# A nanobody against a Bacteroidota 3-hydroxyacyl-ACP dehydratase

Target sequence: MLLINDFFYLQSSSHTDGTIAAQLRLNAAHRIFEGHFPGQPVVPGVCMVQIIKEILEAALGKTLQLRKADHIKFLAVIDPQKSADVDAAIRYTCSEDIYEVTASLFKEGTVYVKLRGNFTVSGRSS

Starting nanobody: QVQLVESGGGLVQVGGSLRLSCVVSGSFYNLPFIGWYRQAPGKRREMVADIFVIDDINYAGSVKGRFTISRDNAKKTSYLQMNNVKPEDTGVYYCRLIRPNDYWGQGTQVTVSS

Folding the sequences together gives this model.
């Protein structure tokens, strides 16, 4: 499922030397928040991981699949009504079409999620 | 709004040690992404070390075991401890903060003499 330009919008980004930094804005009116949760919108953890994946794909110009998650830590809840602006940071190295990735979603002093794992190119073979 | 100021560069003998500091001005609570880069004459700027998010520290292969990056959030400062320096470590060292704009310091010269 594609979240970019629907669940979130990429406001700015940079990509230099295997490091991606981005500012994104959540669509606080998205229908996902009607079910998760009524009266108290919370970004689902799977959406946080998908956001990281889609930002990485956009920066690389590739379609990726999360092959292995060594660690995923959900450290704080994202309430889009309190802040629709979220920062992302992704660091990767690549060897033989395997991308070793460390990534986070955060805002100011709050880290929402940390992910360490690897992605492989999917869809078309590289 | 955000300024990065490196200090601690200078002349150091082969095998010696030097500690670089990068002070970040402006709002700074948890620095999720700070790094050190260097540029030797006639070469491209290269990553030396960084701290990504809270605990993901990475080093260039050429400095592993000799250099240590750290940070002190109370002082808004990142450090690069350079031990057992070699002639190839000579260059201008830059502090970098990415959020999401690239912020670079002015650089501090490190010269390794034999």
């Amino acid at each position: 499922m594609l979240l970019i330009n629907d669940f979130f919008y990429l406001q700015s980004s940079s990509h230099t030397d295997g490091t991606i930094a981005a500012q994104l804005r959540l669509n606080a009116a998205h229908r996902i928040f009607e079910g998760h949760f009524p009266g108290q919108p919370v970004v689902p953890g799977v959406c946080m991981v998908q956001i990281i994946k889609e930002i990485l794909e956009a920066a690389l110009g590739k379609t990726l699949q999360l092959r292995k998650a060594d660690h995923i830590k959900f450290l704080a809840v994202i309430d889009p009504q309190k802040s629709a602006d979220v920062d992302a940071a992704i660091r990767y190295t690549c060897s033989e079409d395997i991308y070793e990735v460390t990534a986070s979603l955060f805002k100011e002093g709050t880290v929402y999620v940390k992910l360490r794992g690897n992605f492989t190119v999917s869809g078309r073979s590289s | 709004q955000v300024q990065l100021v490196e200090s601690g560069g200078g002349l150091v003998q082969v095998g010696g040690s030097l500690r670089l500091s990068c002070v970040v001005s402006g709002s700074f609570y948890n620095l999720p992404f700070i790094g050190w880069y260097r540029q030797a004459p006639g070469k491209r700027r290269e990553m030396v070390a960084d701290i990504f998010v809270i605990d993901d520290i990475n080093y260039a292969g050429s400095v592993k075991g000799r250099f240590t990056i750290s940070r002190d959030n109370a002082k808004k400062t990142s450090y690069l401890q350079m031990n057992n320096v070699k002639p190839e470590d000579t260059g201008v060292y830059y502090c970098r903060l990415i959020r999401p704009n690239d912020y670079w310091g002015q650089g501090t010269q490190v010269t390794v003499s034999s």

The site on this fatty acid synthesis enzyme consisted mostly of strands. In the starting design, the nanobody's CDR1 lay by target Phe106 and Gly109. CDR2 covered target Ala89 to Arg91 and Thr102 to Ser104, forming salt bridges with Arg91 and Lys114, while CDR3 reached target Ser14, Thr16, Ala21 to Gln23 and Asp87.

Every structure and binding effect described here was predicted by computation, and none was measured. Residues are numbered sequentially along each chain, without an antibody numbering scheme. All mutations were in the nanobody and came in pairs, so neither member can be judged alone.

## CDR1 and the surface around target Ala21 and Phe106

Round 1 introduced p.Leu31Ile and p.Pro32Ala, and the design ranked higher than the start. Pro32 had rested on target Phe106, whereas Ala32 sat against target Ala21 in a shifted pose. Ile31 grazed Phe106, where leucine had made no lasting contact. Nanobody Ile98 left Ala21, but Asn30, Val53 and Pro100 gained contacts with target Asp87, Phe106 and Ser12, respectively. Removing the rigid proline may have let the loops settle differently. Both mutations were kept.

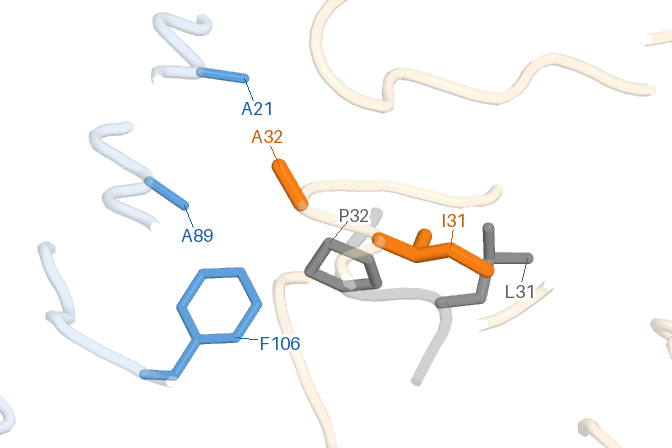
Mutations p.Pro32Ala and p.Leu31Ile by target Ala21, Ala89 and Phe106, with the old binder laid onto the new pose, old side chains gray, new ones orange and target residues blue. Here and below, any dashes link polar atoms that lie close in one sampled model; the text goes by what most predictions agree on, which may be fewer bonds.

In round 2, p.Tyr29Met with p.Ala32Met ranked lower than the best design so far. Position 29 only brushed target Glu108 with either side chain. Met32 retained alanine's contact with target Ala21 and extended to Ala22, Asp87 and Phe106. The broader contact does not explain the decline, and the pair was dropped.

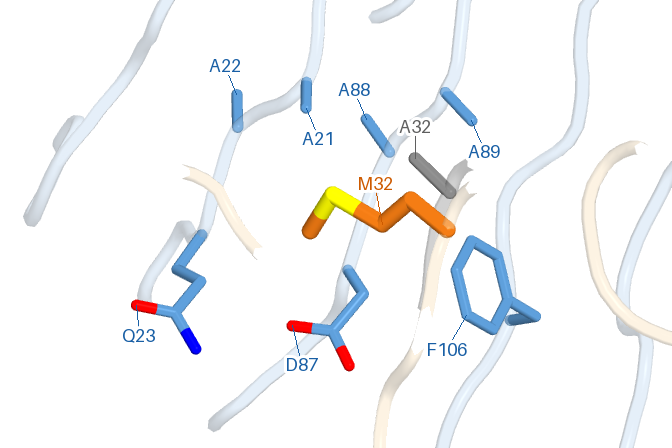
Mutation p.Ala32Met near target Ala21, Ala22, Asp87 and Phe106.

## CDR2 and neighboring side chains over the target strands

Round 3 paired p.Val53Phe with p.Ile54Thr and ranked far worse. Phe53 stayed on target Phe106 but traded Ser104 for Val111. Ile54 had lain against target Gly109 and Val111, while the smaller, polar threonine only skimmed Lys114. Nanobody Asn30 and Pro100 also lost the contacts gained in round 1. Weaker nonpolar packing at 54, crowding at 53, or both could have been responsible.

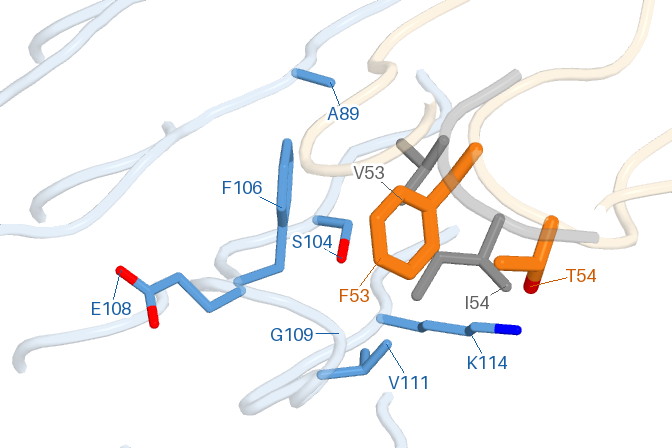
Mutations p.Val53Phe and p.Ile54Thr near target Ser104, Phe106, Gly109, Val111 and Lys114.

The round 4 pair, p.Phe33Trp and p.Phe52Trp, was computed to be strongly unfavorable. Phe33 had lightly touched target Arg91, and Phe52 had covered target Ala89, Ile90, Arg91 and Thr102. The variant could not be placed reliably, so its contacts are unknown. Two larger rings may have overfilled the space around Arg91.

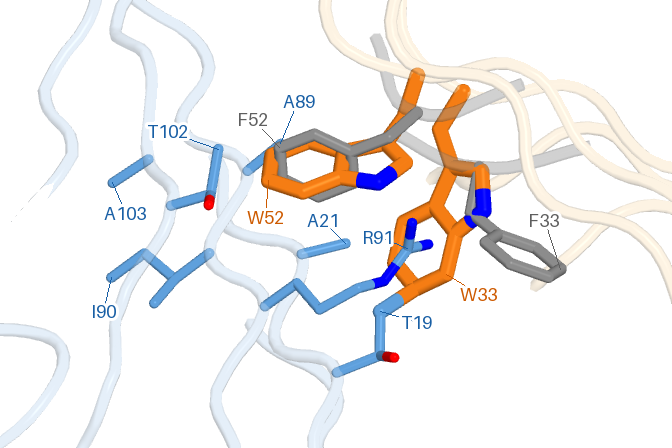
Mutations p.Phe52Trp and p.Phe33Trp with target Ala89, Ile90, Arg91 and Thr102.

With p.Phe52Met and p.Asp102Glu, round 5 ranked better. Met52 covered much the same patch as phenylalanine, exchanging target Ile90 for Ala103, and nanobody Phe33 now nestled against target Thr19, Ala89 and Arg91. A flexible hydrophobic chain may have left that ring more room. In CDR3, the longer Glu102 hydrogen-bonded to target Thr16, which aspartate had only grazed. Nanobody Val53 lost target Ser104 and nanobody Arg96 lost a salt bridge to target Asp17, but this became the best design so far.

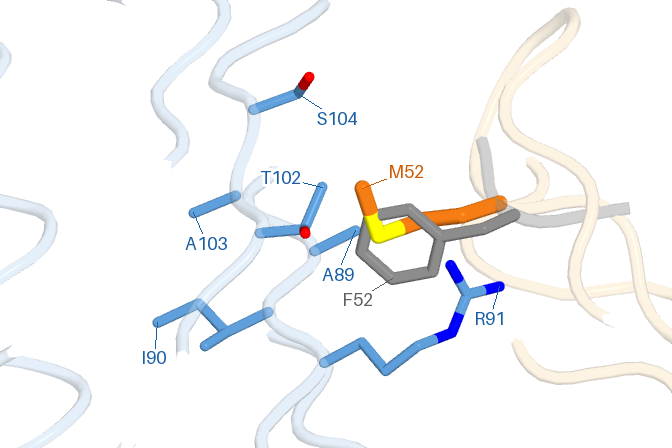
Mutation p.Phe52Met beside target Ala89, Ile90, Arg91, Thr102 and Ala103.

Round 6, p.Asp50Gly plus p.Asp55Tyr, ranked much lower. The CDR2 aspartates had formed salt bridges with target Arg91 and Lys114, respectively. Gly50 made no stable contact, while Tyr55 hydrogen-bonded to target Ser104 and leaned on Val111 and Lys114. Nanobody Phe33 also lost target Thr19 and Ala89. The new contacts apparently could not replace charge pairing on this basic surface.

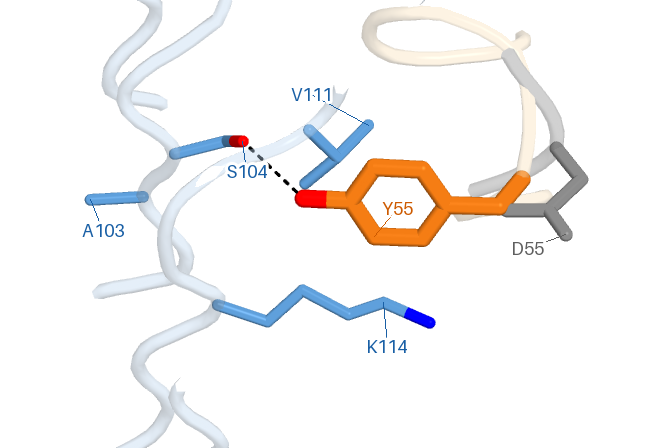
Mutation p.Asp55Tyr near target Ser104, Val111 and Lys114.

Combining p.Phe33Ser and p.Ile54Thr in round 7 also gave a far lower rank. Phe33 had bridged target Thr19, Ala89 and Arg91, and Ile54 had rested on target Val111. No dependable pose emerged, though small hydroxyl side chains would be expected to cover both patches poorly.

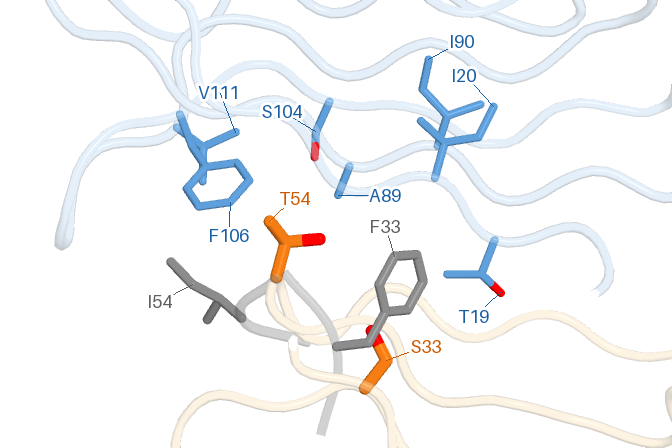
Mutations p.Phe33Ser and p.Ile54Thr with target Thr19, Ala89, Phe106 and Val111.

In round 8, p.Phe33Asp and p.Asp50Ile were computed to be highly unfavorable, again with an uncertain pose. The pair removed both the ring against target Arg91 and the carboxylate that Asp50 offered it. Moving the negative charge to position 33 was seemingly no substitute, perhaps because the spot by target Ala89 suited a nonpolar group.

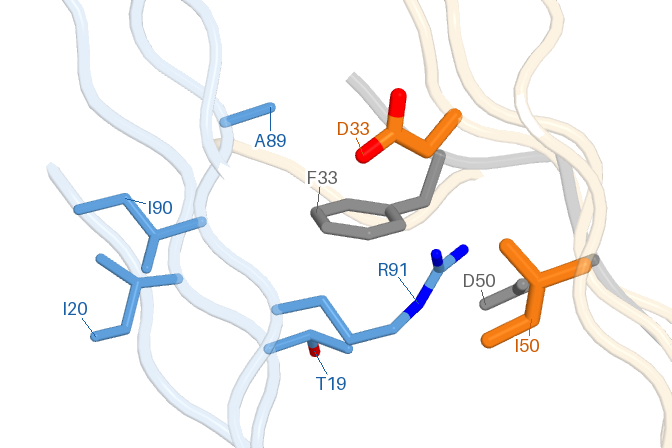
Mutations p.Phe33Asp and p.Asp50Ile, with the variant laid onto the earlier design's pose, by target Thr19, Ala89 and Arg91.

Round 9 brought p.Ala32Trp and p.Met52Asn, which ranked far worse. Ala32 had made only light contacts, while tryptophan pressed on target Ala21, Gln23, Asp87 and Phe106. The short, polar Asn52 gave up methionine's patch, retaining just a trace of contact with target Thr102. Nanobody Asp55 lost its salt bridge, and Pro100 left target Ser12 and Ser13. As in round 2, more contact at position 32 did not bring a better rank.

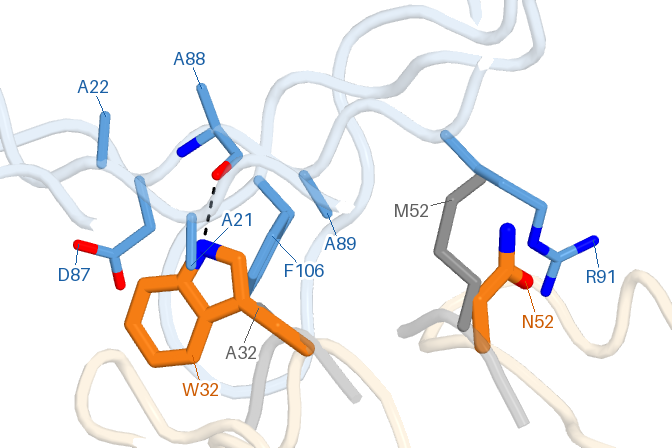
Mutations p.Ala32Trp and p.Met52Asn near target Ala21, Asp87, Ala89, Arg91 and Phe106.

## CDR3 at target Thr16 and Thr19, and the CDR2 core

For round 10, p.Val53Leu with p.Glu102Gln ranked worse. Leu53 added target Ser104 to valine's contact with Phe106. However, the neutral Gln102 lost glutamate's hydrogen bond to target Thr16, and nanobody Arg96 lost its bond to target Thr19. Those polar losses may have outweighed the extra packing.

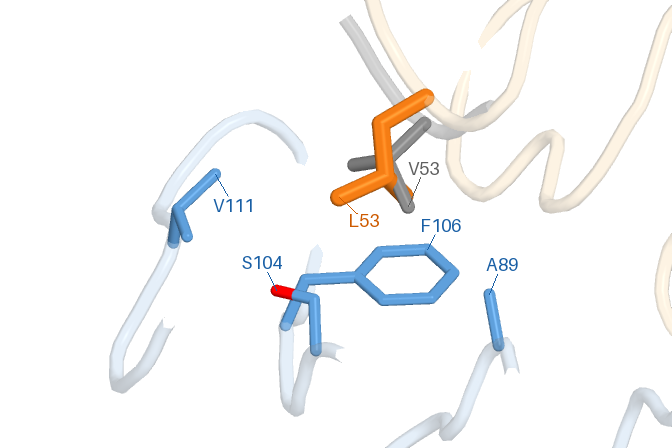
Mutation p.Val53Leu beside target Ser104 and Phe106.

Round 11 tested p.Ile51Pro and p.Arg96Gly and ranked much lower, leaving no trustworthy pose. Ile51 had been only marginally in contact with target Arg91, but Arg96 had hydrogen-bonded to target Thr16 and Thr19, which a glycine has no side chain to do. Proline may also have distorted the nanobody strand carrying Asp50 and Met52.

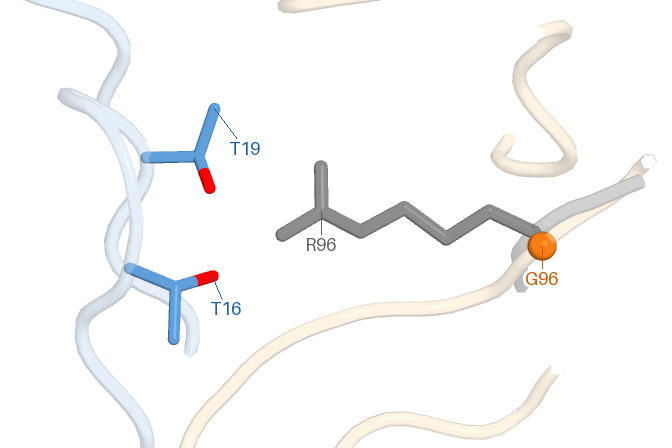
Mutation p.Arg96Gly, with the variant laid onto the earlier design's pose, near target Thr16 and Thr19.

Mutations p.Ile31Trp and p.Ile51Asp were computed to be unfavorable in round 12. Before and after, position 31 only brushed target Phe106 and position 51 only brushed target Arg91. The cost may have been indirect, since nanobody Asp55 lost its salt bridge to target Lys114 and nanobody Arg96 its hydrogen bond to target Thr19.

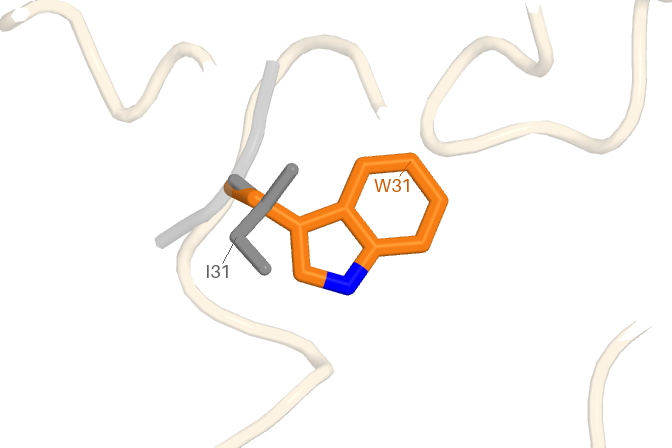
Mutation p.Ile31Trp, with no target residue close enough to be drawn.

In round 13, p.Met52Ile and p.Asp56Glu ranked far lower. Branched isoleucine only skimmed target Ile90 and Arg91, losing methionine's reach to Ala89, Thr102 and Ala103. Asp56 had formed salt bridges with target Arg91 and Arg116, whereas Glu56 merely lay against target Thr102. Both mutations preserved general chemistry, which suggests that shape and length mattered here.

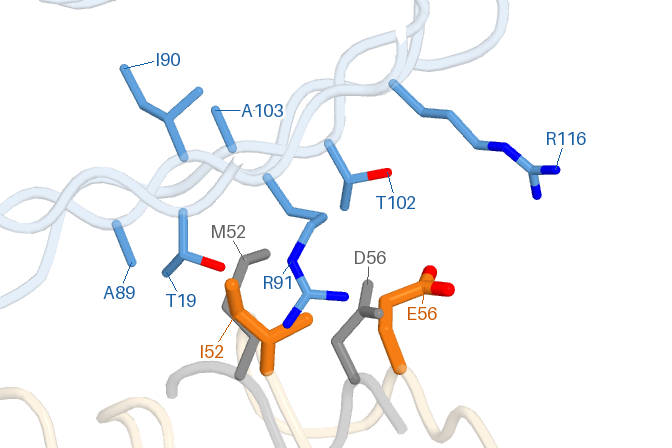
Mutations p.Met52Ile and p.Asp56Glu near target Ala89, Arg91, Thr102 and Arg116.

## The CDR2 tip and the target loop at Gly109

Round 14 combined p.Ile54Tyr with p.Ile98Val and ranked higher. Tyr54 kept isoleucine's contact with target Val111, extended over Gly109 and hydrogen-bonded to that glycine's backbone. A ring with a polar tip plausibly suited a nonpolar patch beside exposed backbone. Val98, like Ile98, touched the target only lightly. Nanobody Met52 regained target Ile90, while nanobody Arg96 lost its bond to target Thr16. The pair was carried forward.

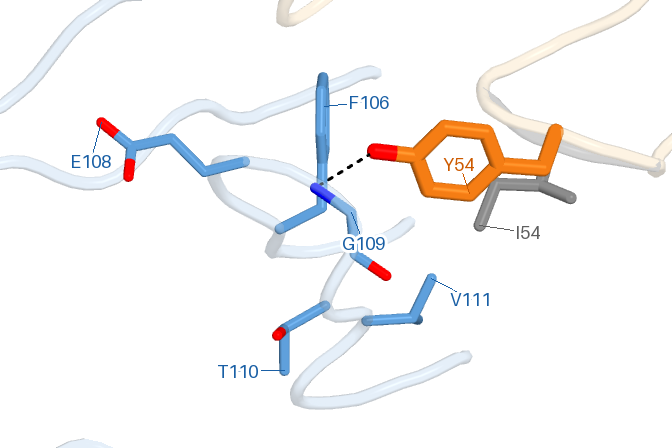
Mutation p.Ile54Tyr beside target Phe106, Gly109 and Val111.

Round 15, with p.Ile31Gly and p.Tyr54Arg, ranked below the new best design so far. Position 31 remained at the fringe of target Phe106. Arg54 preserved the hydrogen bond to target Gly109 but lost the packing against Gly109 and Val111, hinting that tyrosine's ring contributed as well as its hydroxyl.

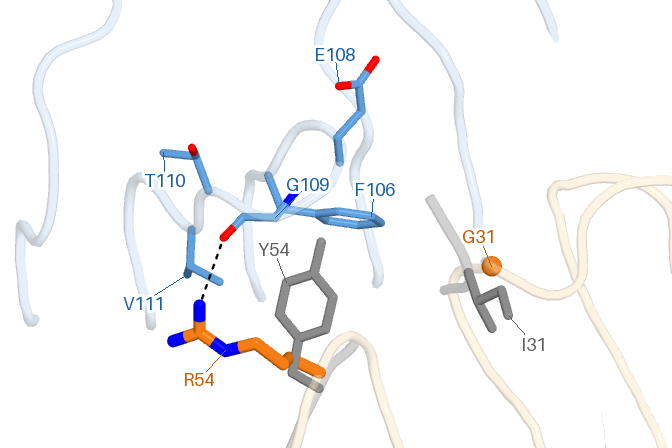
Mutations p.Tyr54Arg and p.Ile31Gly near target Phe106, Gly109 and Val111.

In round 16, p.Phe33Tyr and p.Val53Ser were computed to be markedly unfavorable. Tyr33 held target Thr19 but lost Ala89 and Arg91, and Ser53 left target Phe106 for Lys114. Nanobody Asn30 and Tyr54 also lost their hydrogen bonds to the backbone of target Glu108 and Gly109. Hydroxyl groups may have fitted poorly at these two packing positions.

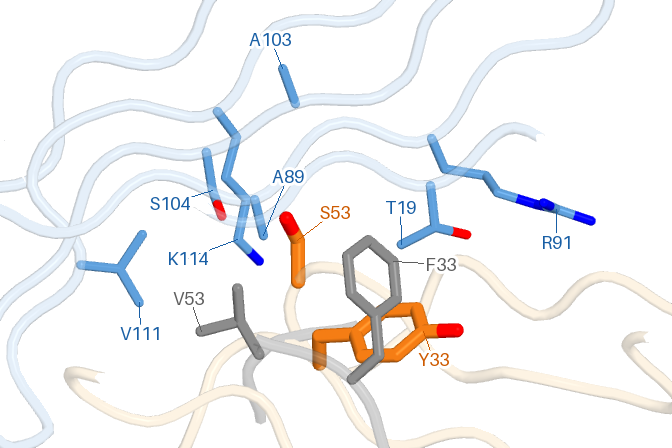
Mutations p.Phe33Tyr and p.Val53Ser near target Thr19, Ala89, Arg91 and Lys114.

## The resulting interface

The best design overall came from round 14 and carried p.Leu31Ile, p.Pro32Ala, p.Phe52Met, p.Ile54Tyr, p.Ile98Val and p.Asp102Glu. It ranked far above the start, and its interface was predicted with confidence.

Final nanobody: QVQLVESGGGLVQVGGSLRLSCVVSGSFYNIAFIGWYRQAPGKRREMVADIMVYDDINYAGSVKGRFTISRDNAKKTSYLQMNNVKPEDTGVYYCRLVRPNEYWGQGTQVTVSS

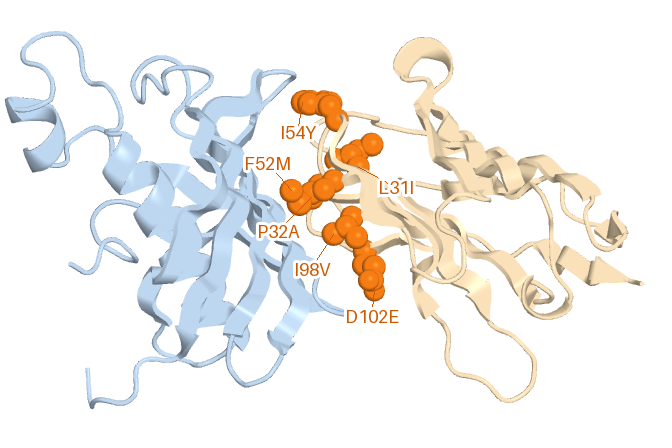
The whole final complex, with the target pale blue, the nanobody pale orange and side chains that differ from the start shown as orange spheres.

The predictions favored a hydrophobic core bordered by acidic residues. The nanobody's Phe33 and flexible Met52 shared the surface around target Ala89 and Arg91, its compact Val53 met target Phe106, and its Tyr54 combined packing on target Val111 with a hydrogen bond to the Gly109 backbone. Short carboxylates met the basic residues: nanobody Asp50 and Asp56 at target Arg91, Asp56 also at Arg116, and Asp55 at Lys114.

In CDR3, Arg96 hydrogen-bonded to target Thr19, and Glu102 ended up resting against target Thr16. Nanobody Pro100 covered target Ser12, Ser13 and Ala21 to Gln23 and made a backbone hydrogen bond to Ser14, although it was never varied.

With the caution that all mutations were paired, the predictions favored keeping position 32 small and leaving Phe33, Arg96 and the three CDR2 aspartates intact. They argued against bulkier, branched or polar replacements at 52, a larger or polar residue at 53, and threonine or arginine at 54.